# Reshaping a nanobody interface with a DUF1805 protein

The starting design is a nanobody that lays its CDR3 loop along an N-terminal strand and against a neighbouring helix of its target, a DUF1805 domain-containing protein from the Terrabacteria group.

Target: MKDIIVKGVKYEGIEIELPKTTLLIIKGKKGFIMCGALNVDVYNTPNMLERNVICASVRGVRTFDDMLNANIYDLSNGMKALGAYKGMRVDEALVYIS

Starting nanobody: QVQLVESGGGLAQAGGSLRLSCAASGRISSRLRFAWFRQPPGKEREFVAAGGGSDGSTYYADSVKGRFTISRDNAKNTVYLQMNSLKPEDTAVYYCAAIGNYYSTDPELYKYWGQGTQVTVSS

Numbering is sequential along each chain, with no antibody scheme. In CDR3, Tyr103 pairs backbone to backbone with target Ile5, while Tyr102 sits among target Ile4, Phe64, Asp65 and Leu68. CDR2 lies farther along the strand, and Arg31 of CDR1 reaches target Asn69.

All structures and binding changes here come from a prediction model's assessment of each variant, not from measurement. Each step mutates the best nanobody so far, the template.

## Ser57 to Glu, Asp106 to Gln

With Ser57 to Glu and Asp106 to Gln, predicted affinity rises. Asp106 sits close to another acid, target Asp3; glutamine removes that likely repulsion and hydrogen bonds to the backbone of target Met1. Glu57, like the serine, lies against target Lys7, now with a complementary charge. Either could help, and both enter the template.

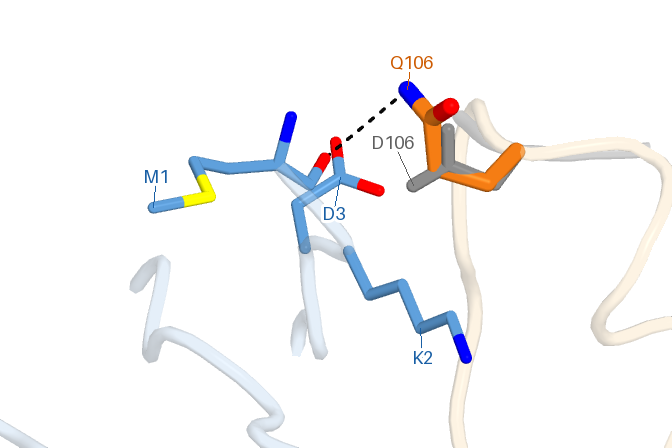
Asp106 to Gln, with the old side chain gray, the new one orange, and target Met1, Lys2 and Asp3 blue. Only one of the repeated predictions is pictured each time, with dashes for its possible hydrogen bonds; the text follows the consensus of the predictions, so the two can differ.

## Arg31 to Lys, Tyr59 to Val

Arg31 to Lys with Tyr59 to Val leaves predicted binding about level, so the template stays. Valine keeps the contact with target Ile5 but loses tyrosine's hold on target Gly8. Arg31 only grazes target Asn69, and Lys31 sits near the similarly charged target Arg89.

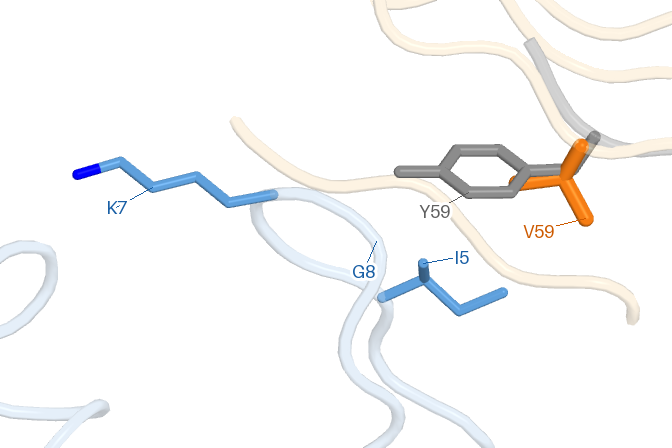
Tyr59 to Val beside target Ile5, Lys7 and Gly8.

## Tyr59 to Gln, Gly100 to Tyr

Pairing Tyr59 to Gln with Gly100 to Tyr gives a poorer predicted binder. Gln59 loses target Gly8, and Tyr100 hardly reaches the target. Next door, binder Asn101 loses hydrogen bonds to target Asp65 and Asn69, which may be the costlier change.

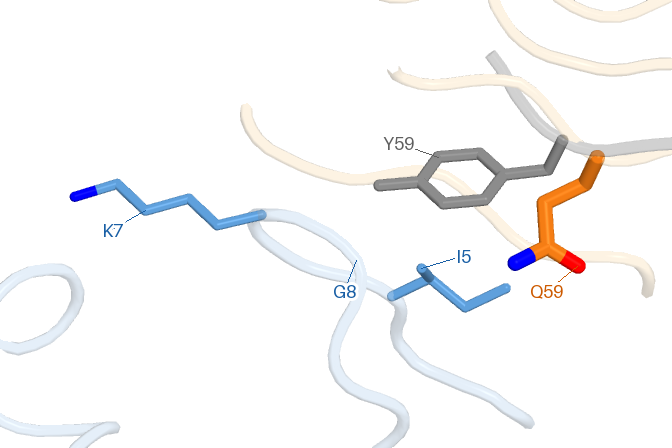
Tyr59 to Gln near target Ile5, Lys7 and Gly8.

## Ile99 to Val

Ile99 to Val comes out behind in the prediction. The isoleucine has no steady target contact here, so the effect is probably indirect, through the shape of CDR3. Consistent with that, binder Asn101 trades its bonds to target Asp65 and Asn69 for target Asp91.

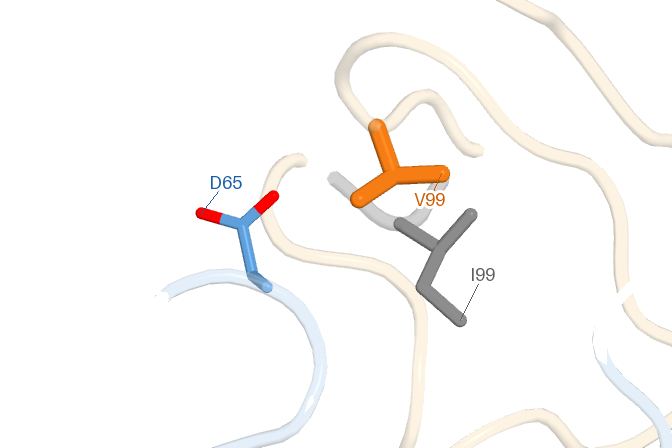
Ile99 to Val with target Asp65.

## Tyr103 to Arg, Leu109 to Pro

After Tyr103 to Arg and Leu109 to Pro, predicted affinity falls sharply. The model cannot place this variant reliably. In the template, Tyr103 pairs with the target strand and Leu109 rests on target Lys2 and Phe64; a new charge or a backbone-restricting proline could upset that arrangement.

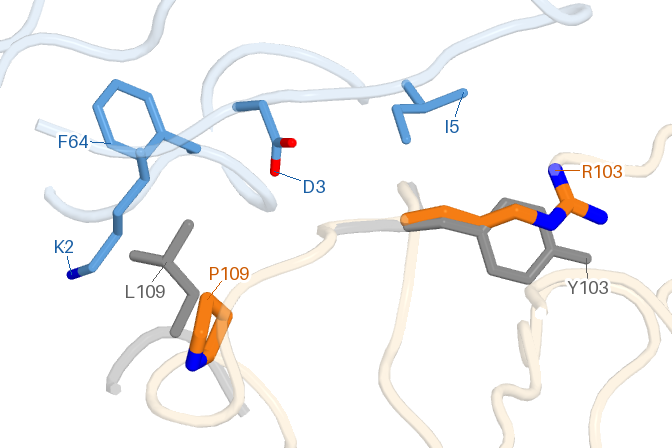
Tyr103 to Arg and Leu109 to Pro, with target Lys2, Asp3, Ile5 and Phe64.

## Tyr103 to Phe

Tyr103 to Phe makes a poorer predicted binder. The backbone bond to target Ile5 survives, and the new residue adds packing there, while binder Tyr59 shifts from target Gly8 to Lys10. These contacts do not explain why losing the hydroxyl hurts.

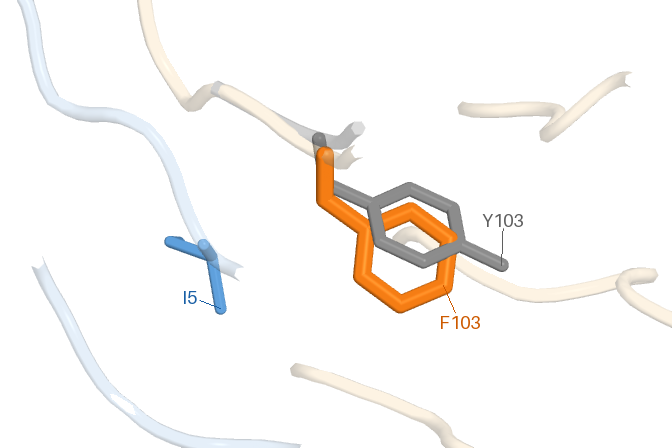
Tyr103 to Phe beside target Ile5.

## Thr105 to Tyr, Gln106 to His

Thr105 to Tyr with Gln106 to His comes out far behind in the prediction, with no trustworthy binding position. Thr105 hydrogen bonds to target Asp3 through both backbone and side chain, and Gln106 holds target Met1. Rings may fit this closely bonded stretch badly.

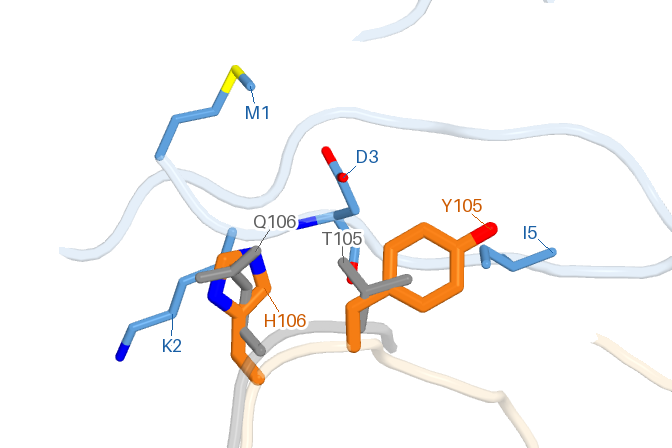
Thr105 to Tyr and Gln106 to His, with target Met1, Lys2, Asp3 and Ile5.

## Tyr103 to Gly

Tyr103 to Gly yields a much poorer predicted binder, whose placement is uncertain. Glycine could in principle make the same backbone bond to target Ile5, so the tyrosine side chain probably helps hold the loop in shape for pairing.

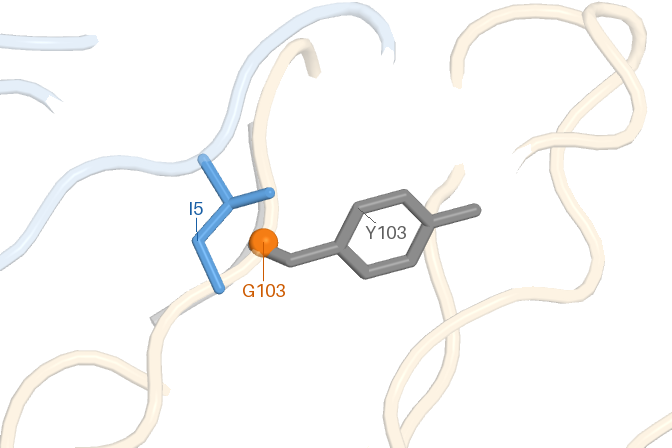
Tyr103 to Gly beside target Ile5.

## Tyr102 to Phe

Tyr102 to Phe comes out ahead in the prediction and joins the template. The ring keeps the same target neighbours, Ile4, Phe64, Asp65 and Leu68, a largely hydrophobic patch that plausibly prefers it without a hydroxyl. Nearby, binder Ile99 settles against target Asp65, and binder Asn101 gains hydrogen bonds to that residue.

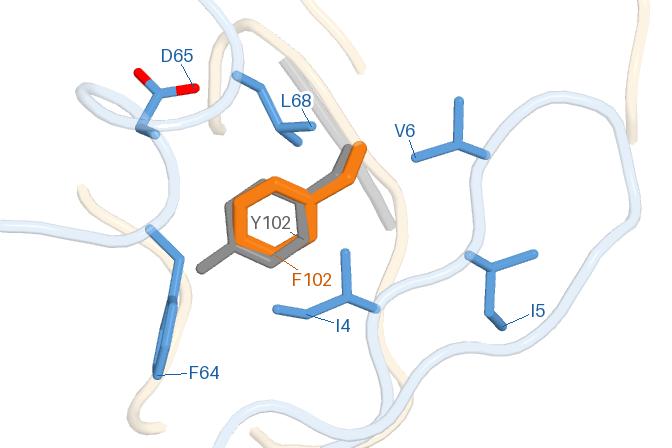
Tyr102 to Phe among target Ile4, Phe64, Asp65 and Leu68.

## Glu57 to Leu

With Glu57 to Leu, predicted affinity falls. Leucine still touches target Lys7, but offers neither an opposite charge nor the hydrogen bond that glutamate now makes to the backbone of target Gly8. This spot appears to favor a polar partner.

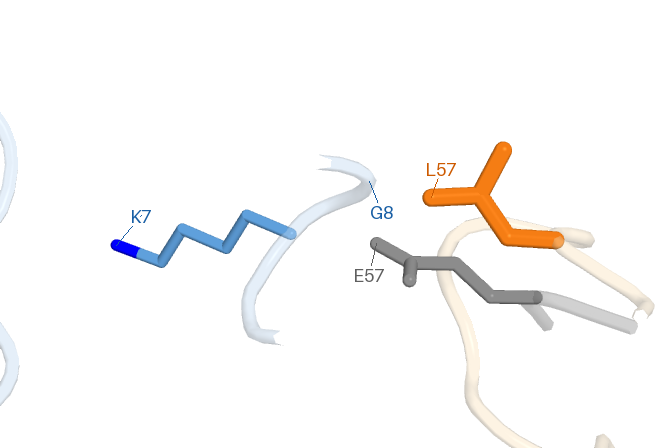
Glu57 to Leu near target Lys7 and Gly8.

## Phe102 to Tyr, Glu108 to Tyr

Phe102 to Tyr plus Glu108 to Tyr gives a far poorer predicted binder. The contacts recently gained at target Asp65 disappear, as expected from restoring the hydroxyl. Tyr108 leans on target Lys2, which glutamate only brushes, but removing an acid near that lysine may add to the loss.

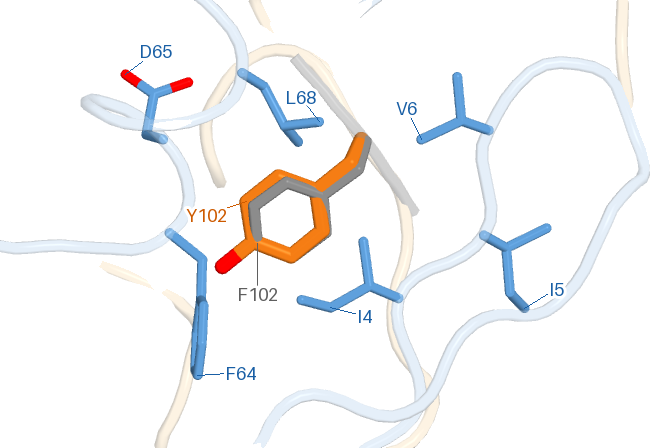
Phe102 to Tyr among target Ile4, Phe64, Asp65 and Leu68.

## Ile99 to Val, Gln106 to His

On combining Ile99 to Val and Gln106 to His, predicted affinity falls steeply. His106 gives up target Met1 and bonds to target Asp3. Val99 still touches target Asp65, but binder Asn101 loses its hydrogen bonds there, echoing the step with valine alone.

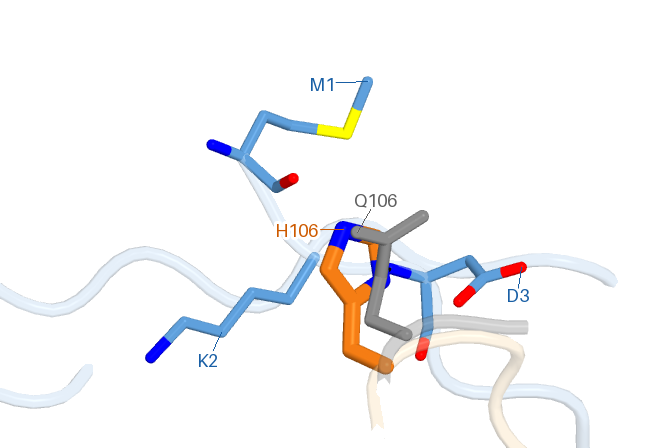
Gln106 to His beside target Met1, Lys2 and Asp3.

## Ile99 to Pro, Thr105 to Val

Ile99 to Pro with Thr105 to Val lands far behind in the prediction, and no dependable complex emerges. Valine has threonine's shape without a hydroxyl to offer target Asp3, while proline may distort the loop near target Asp65. Their effects cannot be separated.

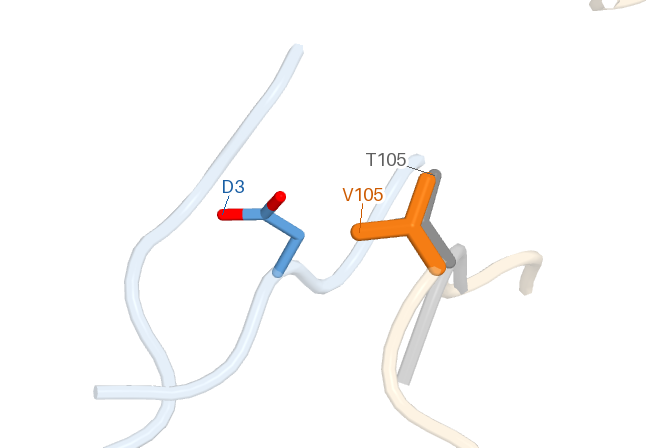
Thr105 to Val beside target Asp3.

## Phe102 to Leu, Glu108 to Arg

Phe102 to Leu and Glu108 to Arg make a much poorer predicted binder. Leucine keeps the ring's hydrophobic neighbours but misses target Asp65. Arg108 brings positive charge against target Lys2, and binder Ser104 and Thr105 lose hydrogen bonds to target Asp3, suggesting a loosened grip on the strand.

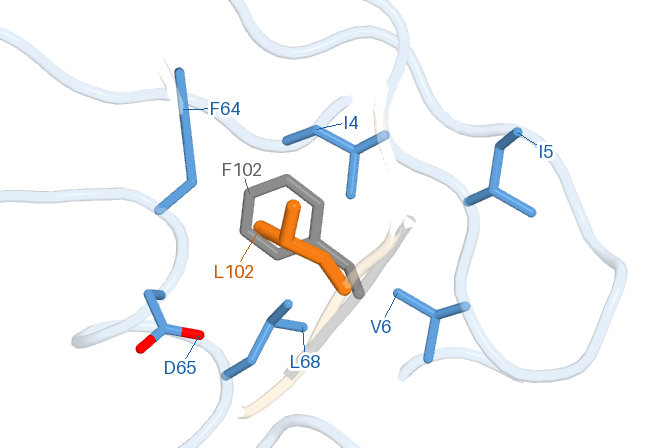
Phe102 to Leu among target Ile4, Phe64, Asp65 and Leu68.

## Arg31 to Lys, Tyr59 to Asp

With Arg31 to Lys and Tyr59 to Asp, predicted affinity falls a long way. Lysine preserves the salt bridge arginine now makes with target Asp91, but Asp59 leaves target Ile5 and Gly8, and binder Asn101 loses its bonds to target Asp65. Since Lys31 is tolerated alongside Val59 in an earlier template, suspicion falls on aspartate, a poor match for isoleucine.

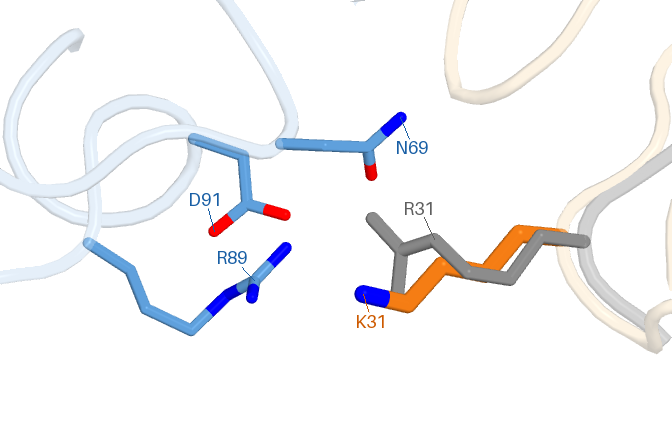
Arg31 to Lys near target Asn69, Arg89 and Asp91.

## Phe102 to Arg, Tyr103 to Met

Phe102 to Arg with Tyr103 to Met comes out far behind in the prediction. The docking is too uncertain to read, but arginine would put a charge into the patch around target Phe64, and methionine removes the ring at the strand pairing.

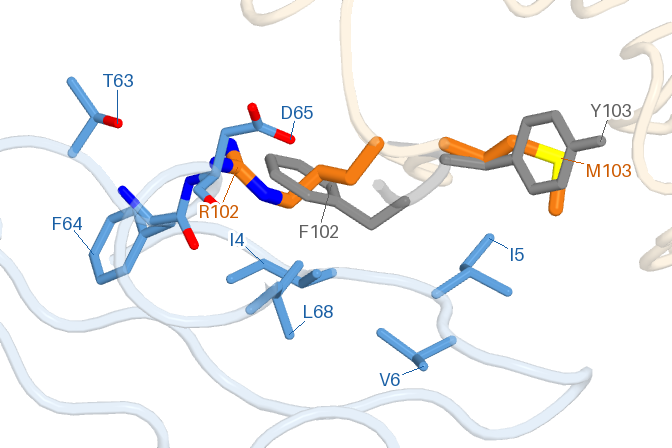
Phe102 to Arg and Tyr103 to Met, with target Ile4, Ile5, Phe64 and Leu68.

## Gly100 to Phe, Asn101 to Leu

Gly100 to Phe with Asn101 to Leu gives a better predicted binder, and both are kept. Leucine exchanges asparagine's hydrogen bonds for packing against target Leu68 and Asn69. Binder Lys111 gains contacts with target Thr63 and Asp65, although binder Arg31 loses its salt bridge. Phe100 scarcely meets the target, so any contribution from it may come through loop shape.

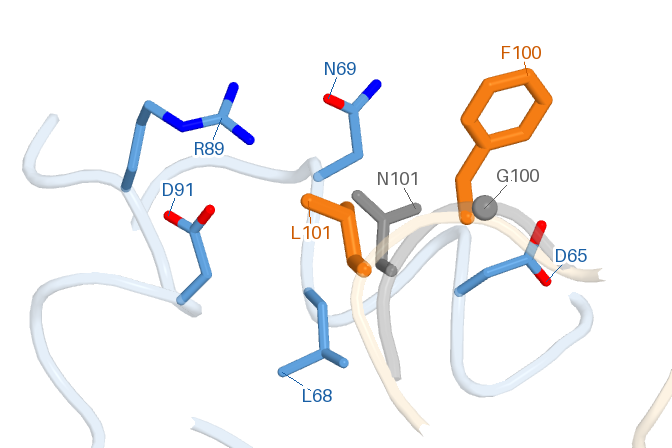
Gly100 to Phe and Asn101 to Leu, with target Asp65, Leu68, Asn69, Arg89 and Asp91.

## Phe102 to Ile, Tyr103 to Arg

After Phe102 to Ile and Tyr103 to Arg, predicted affinity falls heavily, and the model finds no convincing arrangement. Branched isoleucine may fill the hydrophobic patch less well than a flat ring, and arginine may not support the pairing with target Ile5.

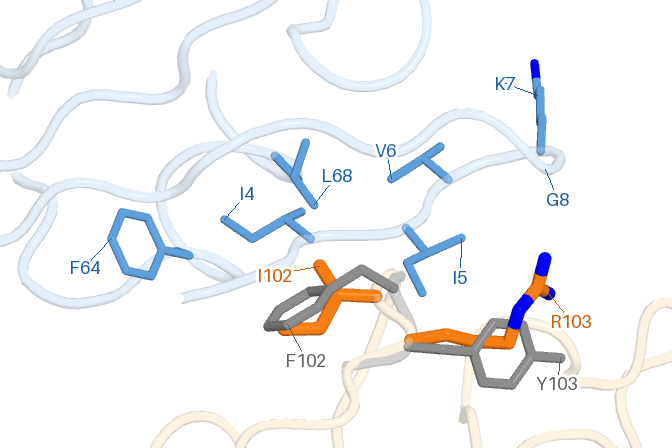
Phe102 to Ile and Tyr103 to Arg laid onto the template's pose, near target Ile4, Ile5, Phe64 and Leu68.

## The resulting design

The best design carries Ser57 to Glu, Gly100 to Phe, Asn101 to Leu, Tyr102 to Phe and Asp106 to Gln. It is a far better predicted binder than the start, with a confidently modelled interface.

Final nanobody: QVQLVESGGGLAQAGGSLRLSCAASGRISSRLRFAWFRQPPGKEREFVAAGGGSDGETYYADSVKGRFTISRDNAKNTVYLQMNSLKPEDTAVYYCAAIFLFYSTQPELYKYWGQGTQVTVSS

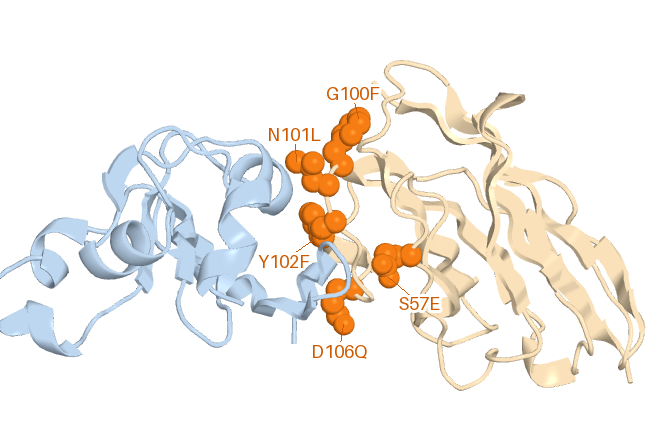
The final complex, with the target pale blue, the nanobody pale orange and side chains that differ from the start as orange spheres.

## What this target wants from a binder

The predictions favor a CDR3 that grips strand and helix together. At its centre, binder Phe102 fills the hydrophobic patch between them and Tyr103 pairs with target Ile5. These rings have opposite preferences: phenylalanine at 102, tyrosine at 103.

Along the strand, the favored binder residues are polar and uncharged, with Ser104 and Thr105 bonding to target Asp3 and Gln106 to target Met1. Around the helix, the binder's aliphatic Ile99, Leu101 and Leu109 supply packing, and its Lys111 forms salt bridges with target Asp65 and Asp66. In CDR2, the predictions favor Glu57 over leucine, and a residue at 59 that can rest against target Ile5. Gln106, Phe100 and Leu101 each arrive in a paired step, so their individual worth is unresolved.

The changes to avoid are shortening binder Ile99 and stripping the ring or hydroxyl from Tyr103. Paired mutations also argue, less directly, against a nonaromatic residue at 102, replacing Thr105, proline in CDR3, aspartate at 59, and like charges beside target Lys2 or Asp3.